User: The target is the YfhG lipoprotein from Aeromonas: MLCTSLLLGGCSLLGGVNTEPTPAMLAARQSDSLQALLLRMQYGNWLLGSRPQQRDQERQRLRGQSDLDNRLNLAMVNSHPDEPVARRKAALDTIEDLLPEASLDEQAYLRSWLSLSHAQLEASPATAEVRRLQARIRDLEAKIAKLTVIDDQINQRSQSGPSQPGT

The starting binder is a nanobody: QVQLVESGGGLVQPGGSLRLSCAASGFTLDRYIMTWVRQAPGKGPEWIATIMFGDTKKYADSTKGRFTISRDNAKNTLYLQMTSLKPEDTALYYCARALILSSDLLLLLYRGPGTQVTVSS

Predicted complex (target, then binder):
């Protein structure tokens, strides 16, 4: 394993190698479990900044993948706070079911992801329910308006139908 | 065993184009952060481009607009398409599997032996 550090500047990467190794760099070189944790954290970080199109593309890439890492990736994508509530809830259940299969280091991170995601979901259910109810009210108001027009047409026809031919 | 093998380097005239390939074995490219790095004789390594989750791509300012990173998941192969090549692009180019430790720090865990690119009249 070759471990070379490169400086990243301004959300960009800079050339250069002579950074002093940190304890985290040394630990990452020695532990597959820590490498998996760091990769999971970077996946989560990317996901939180992702656009909907990027999440759609990632779901497509992950389609039909059955190994643990891909199942966790898909569940994390589907738990993103901008995803539909039902998808988020099902995804969090999936992460909880998969949690014992993950490494102990990843479990610590995934528990934090779950805790944050549940808190965001709890903050969102009332807002999502209000939006749903408002959409429902708008739909019912449109139906009532249509029925009112039909009722007015029936009343006008009854008042002027047989007794008002051809005017 | 994790292996990365670069190919596609060679001698090219200024203004020319090359496509570098990096064949991966022992792991699936699309599950990892992959990067291209170059090293000219007597200089330190220079980061070129990184492809991340969701095909998110980042480029060094020195090559932005001229180089394109991509991958073919079916072939498990990473690419670097280089255009408008200049003599200062002459270097050993290698791919690596990496971790991002901070916004300014990339840790290269595995790399290939590299492929030489020489841009000369």
């Amino acid at each position: 394993m070759l471990c070379t550090s490169l400086l990243l500047g301004g959300c960009s990467l800079l050339g250069g190698v002579n950074t002093e190794p940190t304890p985290a760099m040394l630990a990452a070189r020695q532990s597959d479990s820590l490498q998996a944790l760091l990769l999971r954290m970077q996946y989560g970080n990317w996901l939180l900044g992702s656009r909907p199109q990027q999440r759609d593309q990632e779901r497509q890439r992950l389609r039909g993948q059955s190994d643990l890492d891909n199942r966790l990736n898909l569940a994390m994508v589907n738990s993103h706070p901008d995803e539909p509530v039902a998808r988020r809830k099902a995804a969090l259940d999936t992460i909880e079911d998969l949690l014992p299969e993950a490494s102990l280091d990843e479990q610590a991170y995934l528990r934090s992801w779950l805790s944050l995601s549940h808190a965001q979901l709890e903050a969102s259910p009332a807002t999502a329910e209000v939006r749903r109810l408002q959409a429902r009210i708008r739909d019912l108001e449109a139906k009532i308006a249509k029925l009112t027009v039909i009722d007015d047409q029936i009343n006008q026809r009854s008042q002027s139908g047989p007794s008002q031919p051809g005017t | 065993q994790v292996q990365l093998v670069e190919s596609g380097g060679g001698l090219v005239q200024p203004g020319g184009s090359l496509r570098l390939s990096c064949a991966a074995s022992g792991f699936t490219l699309d599950r990892y952060i992959m990067t291209w790095v170059r090293q000219a004789p007597g200089k330190g390594p220079e980061w070129i481009a990184t492809i991340m989750f969701g095909d998110t791509k980042k480029y060094a300012d020195s090559t932005k607009g001229r180089f394109t990173i991509s991958r073919d998941n079916a072939k498990n192969t990473l690419y670097l398409q280089m255009t408008s090549l200049k003599p200062e692009d002459t270097a050993l180019y290698y791919c690596a599997r990496a971790l991002i430790l901070s916004s300014d720090l990339l840790l290269l865990l595995y790399r290939g032996p590299g492929t030489q690119v020489t841009v000369s009249s």

Where does it sit?

Advisor: Mainly on a helical stretch of the target that includes Gln35, Leu38, Leu39, Gln42, Tyr43 and Trp46. All three of its binding loops, CDR1 to CDR3, touch this stretch, and CDR1 also pairs with nearby charges. Numbering runs sequentially along each chain, without an antibody scheme. The structures and every verdict on binding are predictions, with no measurement behind them.

User: The first step is Ser102Arg and Leu109Phe in CDR3. Ser102 has no regular partner, and Leu109 rests on target Gln35. What happens?

Advisor: Predicted binding is weaker, so the starting design stays. Phe109 keeps the Gln35 contact, while Arg102 only grazes target Leu6 and Leu8. The binder shifts and loses packing at Leu99, Ile100 and Leu106, which suggests that the added bulk unsettles CDR3.

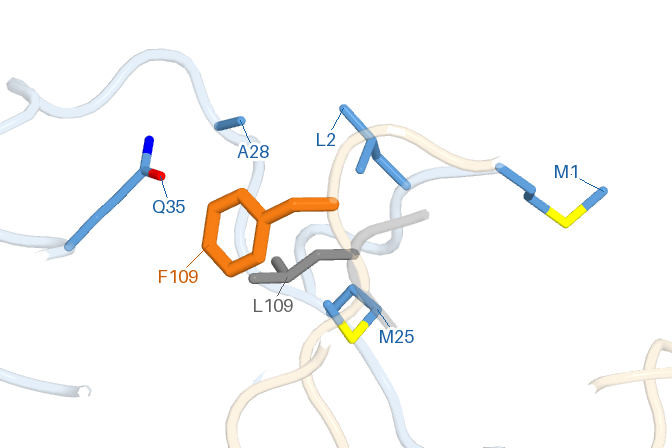
Leu109Phe near target Ala28 and Gln35, with the old side chain gray, the new one orange and target residues blue. The close-ups each come from a single predicted structure, whose polar contacts are dashed; the text counts only contacts that most of the models share.

User: What about Leu101Arg, Ser103Gly and Leu109Gly? The leucines lie against target Met25 and Gln35, respectively, and Ser103 has no lasting contact.

Advisor: The variant is much less likely to bind, by the model, and has no reliable placement. Losing two hydrophobic side chains while adding flexible glycines may loosen CDR3.

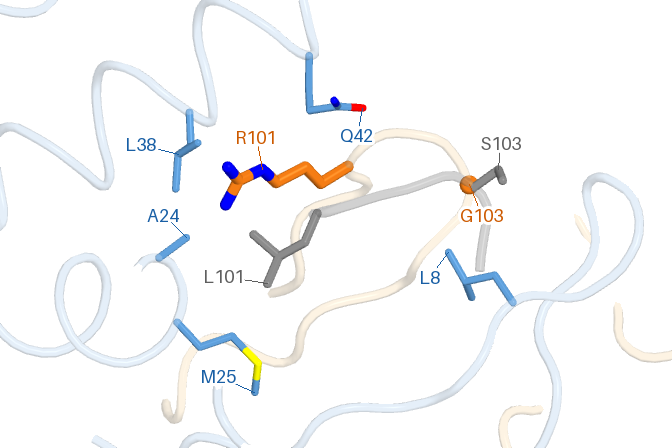
Leu101Arg and Ser103Gly overlaid on the earlier pose, with target Met25, Leu38 and Gln42.

User: And Arg97Ser with Ile100Phe? In CDR3, Arg97 brushes target Gln35, while Ile100 packs against target Gln42 and hydrogen-bonds to it through the backbone.

Advisor: That is a predicted loss. Ser97 has no steady partner, and Phe100 keeps the backbone bond but loses the packing. Binder Leu109 gains a backbone bond to target Arg29, but other packing disappears. The ring may fit beside Gln42 less well than isoleucine.

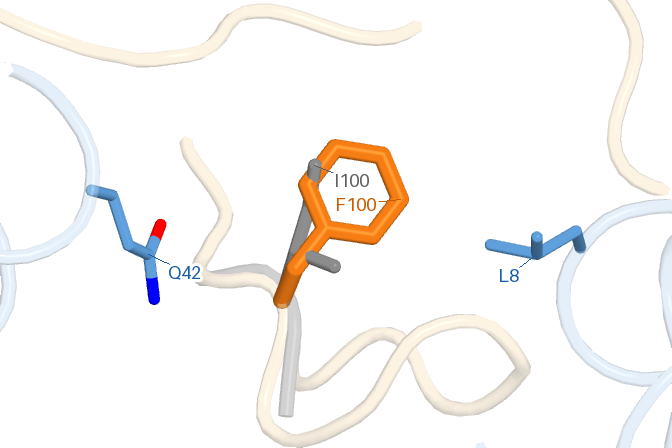
Ile100Phe with target Leu8 and Gln42, the old binder overlaid on the new pose.

User: Next come Arg31His, Tyr32Leu and Ile100His. In CDR1, Arg31 forms salt bridges with target Asp67 and Asp69, and Tyr32 touches target Leu39. Ile100 meets target Gln42.

Advisor: The modelled interaction gets much weaker, leaving no trustworthy pose. Histidine is shorter than arginine and mostly neutral, so lost charge pairing is one plausible cause.

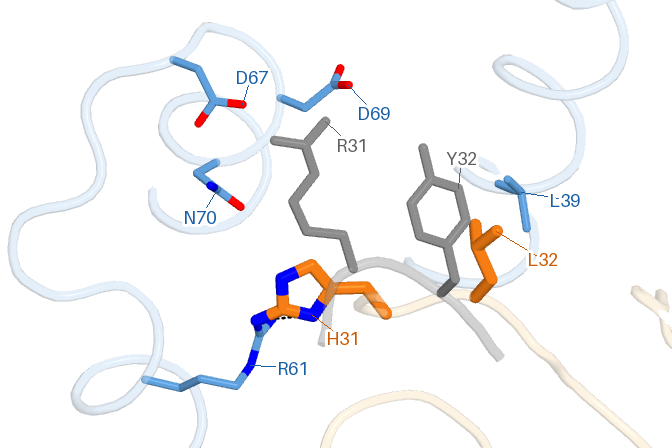
Arg31His and Tyr32Leu with target Leu39, Asp67 and Asp69.

User: How do Ile33Asn and Tyr110Arg fare? Ile33 in CDR1 sits against target Leu39 and Gln42, while Tyr110 in CDR3 has no consistent contact.

Advisor: They bring a large predicted loss. Asn33 hydrogen-bonds to Gln42 but gives up the packing, and Arg110 finds no partner. Binder Phe53 also loses its contact with target Leu39 and its backbone bond to target Trp46. A polar bond seems a poor trade for covering Leu39.

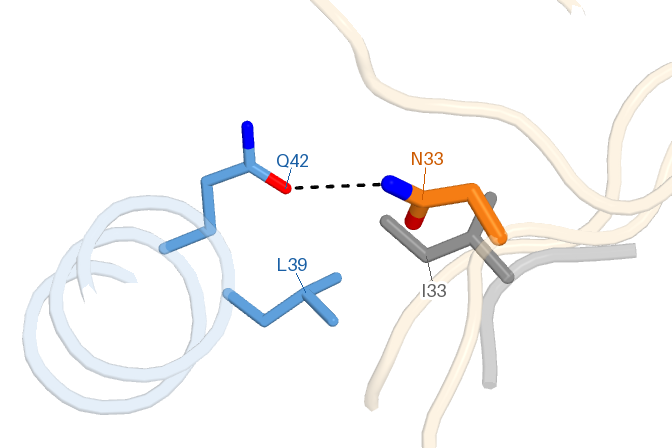
Ile33Asn beside target Leu39 and Gln42.

User: What of Asp104Phe and Leu105Asp in CDR3? Asp104 leans on target Leu8, and Leu105 skims target Met25.

Advisor: Predicted binding is about the same, and the starting design is retained. Neither new residue holds a contact, and binder Leu106 leaves target Leu13. These contacts near the target's N-terminus probably contribute little.

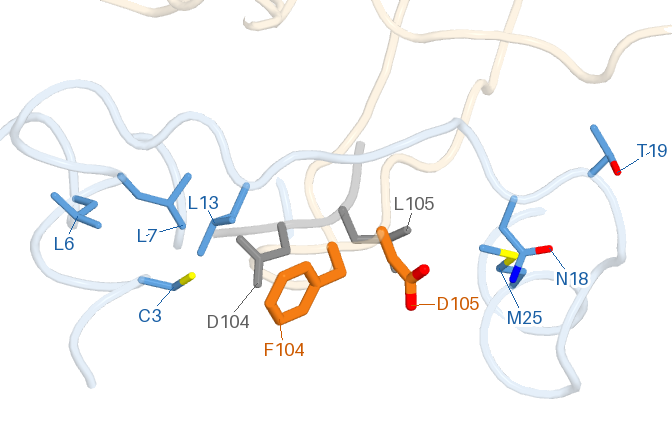
Asp104Phe and Leu105Asp with target Leu13, Asn18 and Met25.

User: And Gly54Tyr with Leu109Ala? Gly54 in CDR2 lightly touches target Trp46 and Glu58, and Leu109 contacts target Gln35.

Advisor: This pair is predicted to bind far worse, with no dependable placement. Tyrosine may crowd the space beside Trp46, while alanine offers Gln35 less surface.

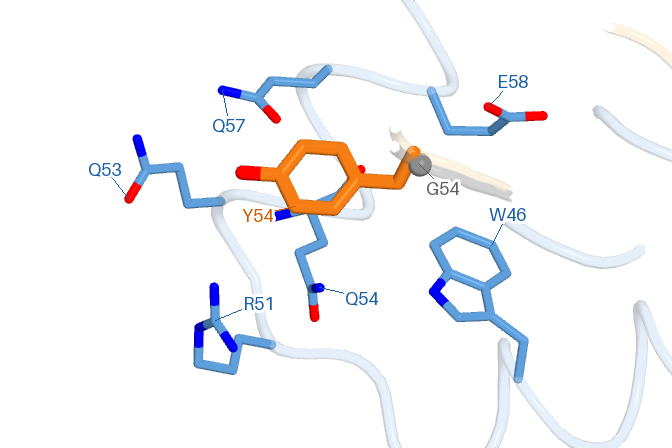
Gly54Tyr overlaid on the earlier pose, near target Trp46, Gln54 and Glu58.

User: Then Arg31Tyr and Phe53His? Arg31 pairs with the target aspartates. Phe53 in CDR2 nestles among target Leu39, Gln42, Tyr43 and Trp46, with a backbone bond to Trp46.

Advisor: Predicted binding is much weaker, and the pose is uncertain. Tyrosine cannot form salt bridges, and histidine is probably too small and polar for that largely hydrophobic patch. Either could be responsible.

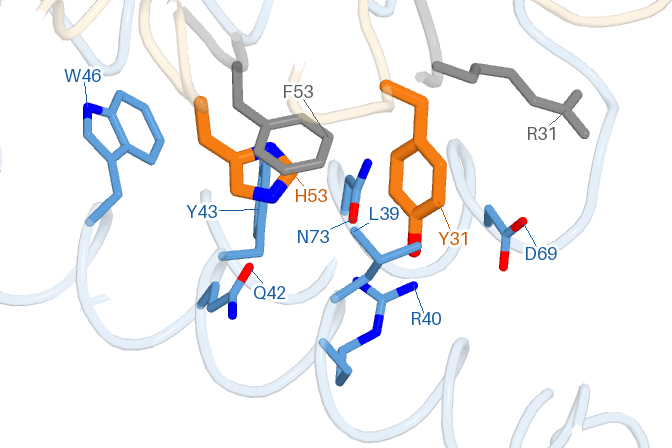
Phe53His and Arg31Tyr with target Leu39, Tyr43, Trp46 and Asp69.

User: What about Asp30Pro, Arg97Lys and Leu109Arg? Asp30 in CDR1 forms a salt bridge with target Arg61. Arg97 grazes target Gln35, and Leu109 packs against it.

Advisor: The predicted loss is large, and no reliable contacts can be read. Proline removes a charge partner and constrains the backbone, while Arg109 puts a charge at a packing position. Both could hurt.

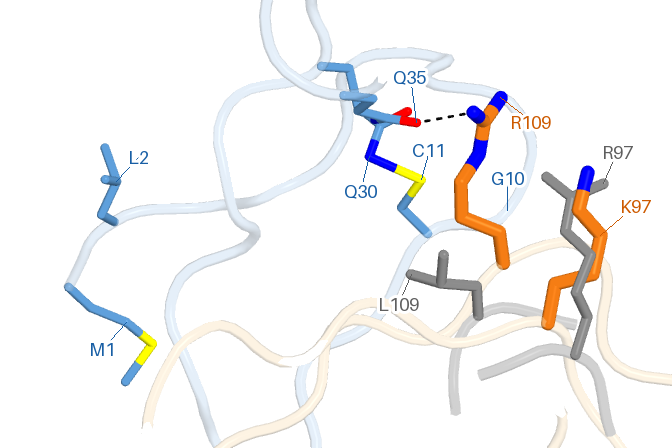
Leu109Arg and Arg97Lys with target Gln30 and Gln35.

User: And Arg31Lys with Gly54Glu? Arg31 bridges to target Asp67 and Asp69, and Gly54 lies just beside target Trp46 and Glu58.

Advisor: By the model, binding is far less likely, with no settled pose. Lysine keeps the charge but may miss arginine's geometry. Glutamate could crowd position 54, as tyrosine might, and also repel Glu58.

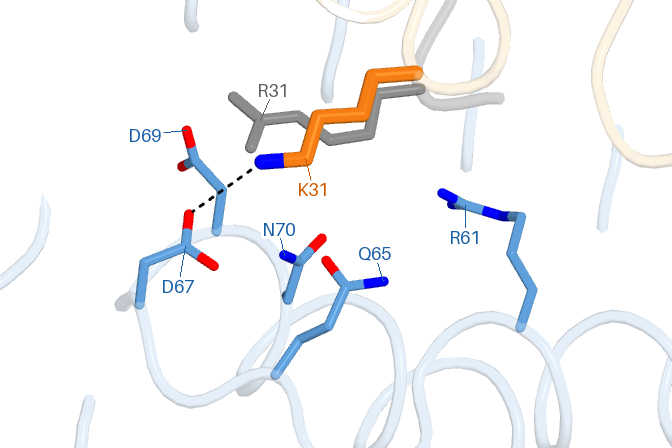
Arg31Lys near target Arg61, Asp67 and Asp69.

User: The next step is Tyr32Phe, Lys58Tyr and Leu105Arg. Tyr32 rests on target Leu39, Lys58 in CDR2 has no regular partner, and Leu105 just reaches target Met25.

Advisor: The modelled interaction gets stronger, making this the best design so far. Phe32 keeps Leu39, Tyr58 has no steady contact, and Arg105 lies against target Asn18. In the shifted pose, binder Trp47 and Leu106 meet target Val17, and binder Asp104 bonds backbone to backbone with Asn18, though Ile100 loses its packing. Engaging this target loop may explain the gain, but no single mutation can be credited.

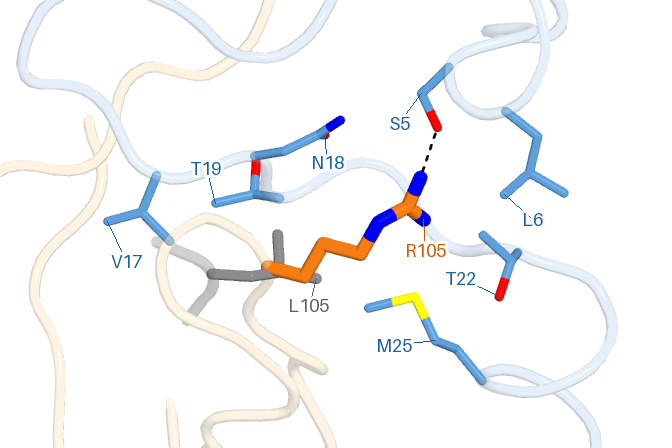
Leu105Arg with target Val17, Asn18 and Met25.

User: From that design, what do Asp30Gln and Leu107Glu do? Asp30 pairs with target Arg61, and Leu107 in CDR3 now lies against target Met25 and Arg29.

Advisor: The variant is predicted to bind worse and is set aside. Gln30 still touches Arg61 without the salt bridge. Glu107 contacts target Asn18 and Met25 but forms no salt bridge with Arg29, and binder Leu101 leaves Met25. New framework contacts apparently cannot offset the lost charge pairing and hydrophobic cover.

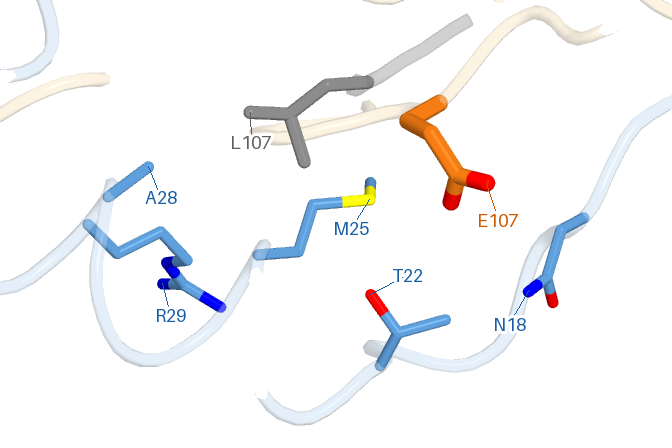
Leu107Glu with target Asn18, Met25 and Arg29.

User: How about Phe53Val and Ser103Phe? Phe53 spans the target patch from Leu39 to Trp46, and Ser103 brushes target Val17.

Advisor: A large predicted loss follows, with no credible placement. Valine is probably too short to span that patch, although the bulk at 103 could also interfere.

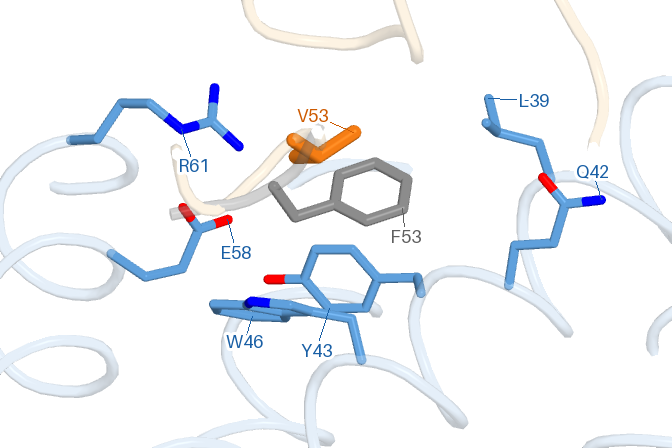
Phe53Val overlaid on the earlier pose, with target Leu39, Gln42, Tyr43 and Trp46.

User: And Phe53Leu with Leu107Gln? Phe53 occupies the same patch, and Leu107 touches target Met25 and Arg29.

Advisor: Predicted binding is far weaker, and the pose is unresolved. All three replacements of Phe53 are consistent with a need for its large nonpolar ring, though none comes alone. Here, polar Gln107 may also suit Met25 poorly.

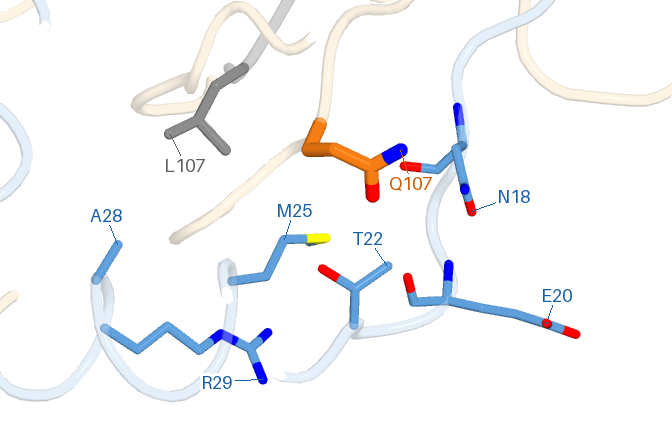
Leu107Gln near target Met25, Ala28 and Arg29.

User: What about Leu106Val and Leu107Phe? Leu106 touches target Val17 and shares a backbone hydrogen bond with target Asn18. Leu107 rests on target Met25 and Arg29.

Advisor: This is a predicted gain, and both mutations carry forward. Val106 keeps those contacts and adds a backbone bond with target Gly16, while Phe107 adds target Pro21 to Met25 and Arg29. The binder shifts, trading some contacts for others, including a new hydrogen bond from its Arg97 to target Gln35. Valine may favor an extended backbone, and the ring probably covers more nonpolar surface.

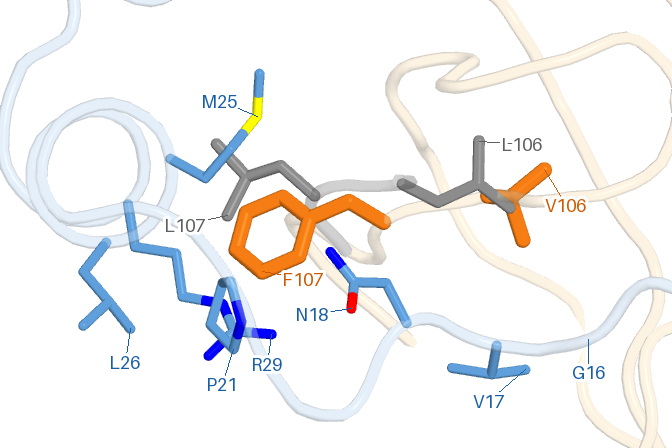
Leu107Phe and Leu106Val with target Gly16, Val17, Asn18, Pro21, Met25 and Arg29.

User: Then Ile33Phe and Phe107Tyr? Ile33 contacts target Leu39 and Gln42, and Phe107 covers target Pro21, Met25 and Arg29.

Advisor: The modelled interaction gets far weaker, without a dependable pose. A ring may be too large at 33, or the tyrosine hydroxyl may be costly to bury. This step cannot separate the two.

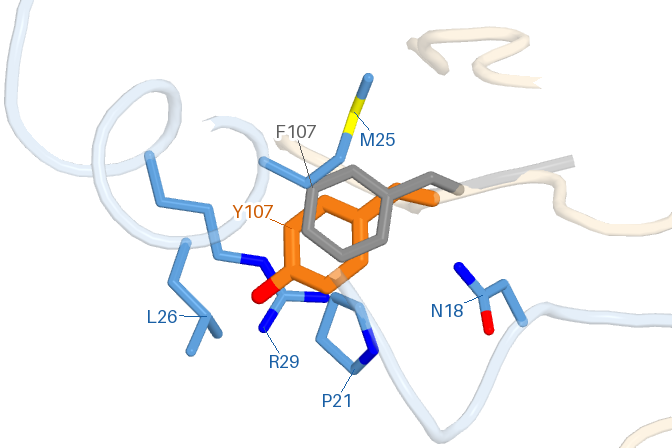
Phe107Tyr overlaid on the earlier pose, with target Pro21, Met25, Leu26 and Arg29.

User: And Arg105Ser with Leu108Val, both in CDR3? Arg105 now only skims target Gly16 and Asn18. Leu108 touches target Val17, and its backbone bonds to target Arg29.

Advisor: This variant is more likely to bind, by the model, and becomes the best design so far. Ser105 grazes Asn18, and Val108 keeps the backbone bond but leaves Val17. Binder Leu99, Ile100 and Leu101 gain packing against target Leu39, Gln42 and Thr19, respectively. The smaller side chains may let the rest of CDR3 settle closer.

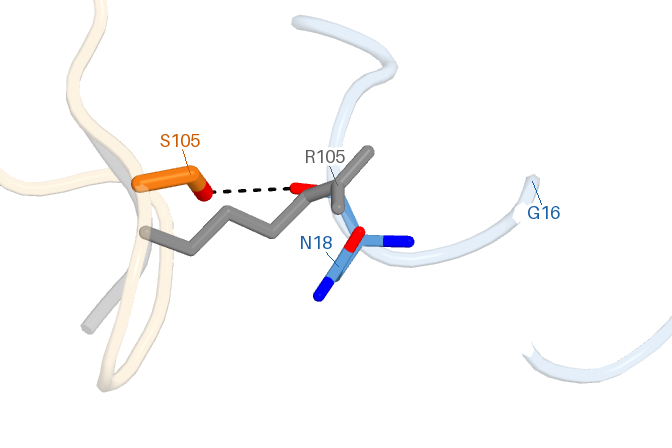
Arg105Ser beside target Gly16 and Asn18.

User: What do Thr56Glu, Phe107Ile and Val108Leu do? Thr56 in CDR2 hydrogen-bonds to target Trp46 and Gln54. Phe107 covers target Pro21, Met25, Leu26 and Arg29, and Val108's backbone bonds to Arg29.

Advisor: Predicted binding is much weaker, so they are dropped. Glu56 keeps both hydrogen bonds, but Ile107 and Leu108 lose steady contact, and binder Ile33, Met52 and Leu99 lose some packing. That points toward the CDR3 mutations, without clearing Glu56.

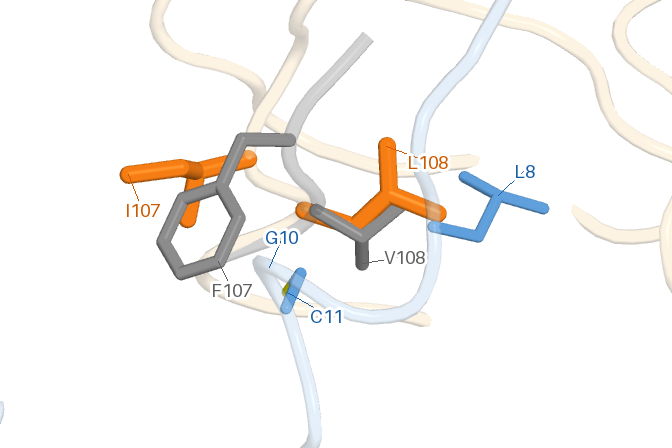
Phe107Ile and Val108Leu with target Leu8, Gly10 and Cys11, the old binder overlaid on the new pose.

User: Which design is best overall?

Advisor: The one carrying Tyr32Phe, Lys58Tyr, Leu105Ser, Leu106Val, Leu107Phe and Leu108Val, which is predicted to bind far better than the start and has a confidently modelled interface: QVQLVESGGGLVQPGGSLRLSCAASGFTLDRFIMTWVRQAPGKGPEWIATIMFGDTKYYADSTKGRFTISRDNAKNTLYLQMTSLKPEDTALYYCARALILSSDSVFVLYRGPGTQVTVSS

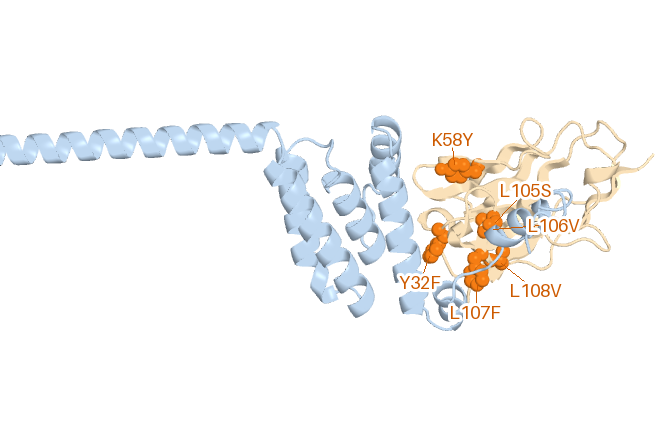
The final complex, with the target pale blue, the binder pale orange and side chains that differ from the start as orange spheres.

User: What does this target want from a binder?

Advisor: The predictions favor hydrophobic cover over two areas. Binder Phe32, Ile33, Met52, Phe53, Leu99 and Ile100 cover the target helix around Leu39, Gln42 and Trp46. Binder Leu101 and Phe107 cover the region around target Pro21 and Met25. Phenylalanine looks best at 53 and 107, and branched aliphatic side chains at 33, 100, 101 and 109.

They also favor polar partners around those areas. Binder Asp30 and Arg31 pair with target Arg61 and Asp69, binder Thr56 bonds to target Trp46 and Gln54, and binder Arg97 and Tyr110 bond to target Gln35. The binder backbone at 100 and 108 holds target Gln42 and Arg29, and compact residues at 105, 106 and 108 seem to help CDR3 fit.

Because every step combines mutations, rules for single positions remain inferences. Still, the predictions argue against replacing Phe53, enlarging Gly54, disturbing the CDR1 salt bridges, or putting polar side chains at the binder's main hydrophobic contacts.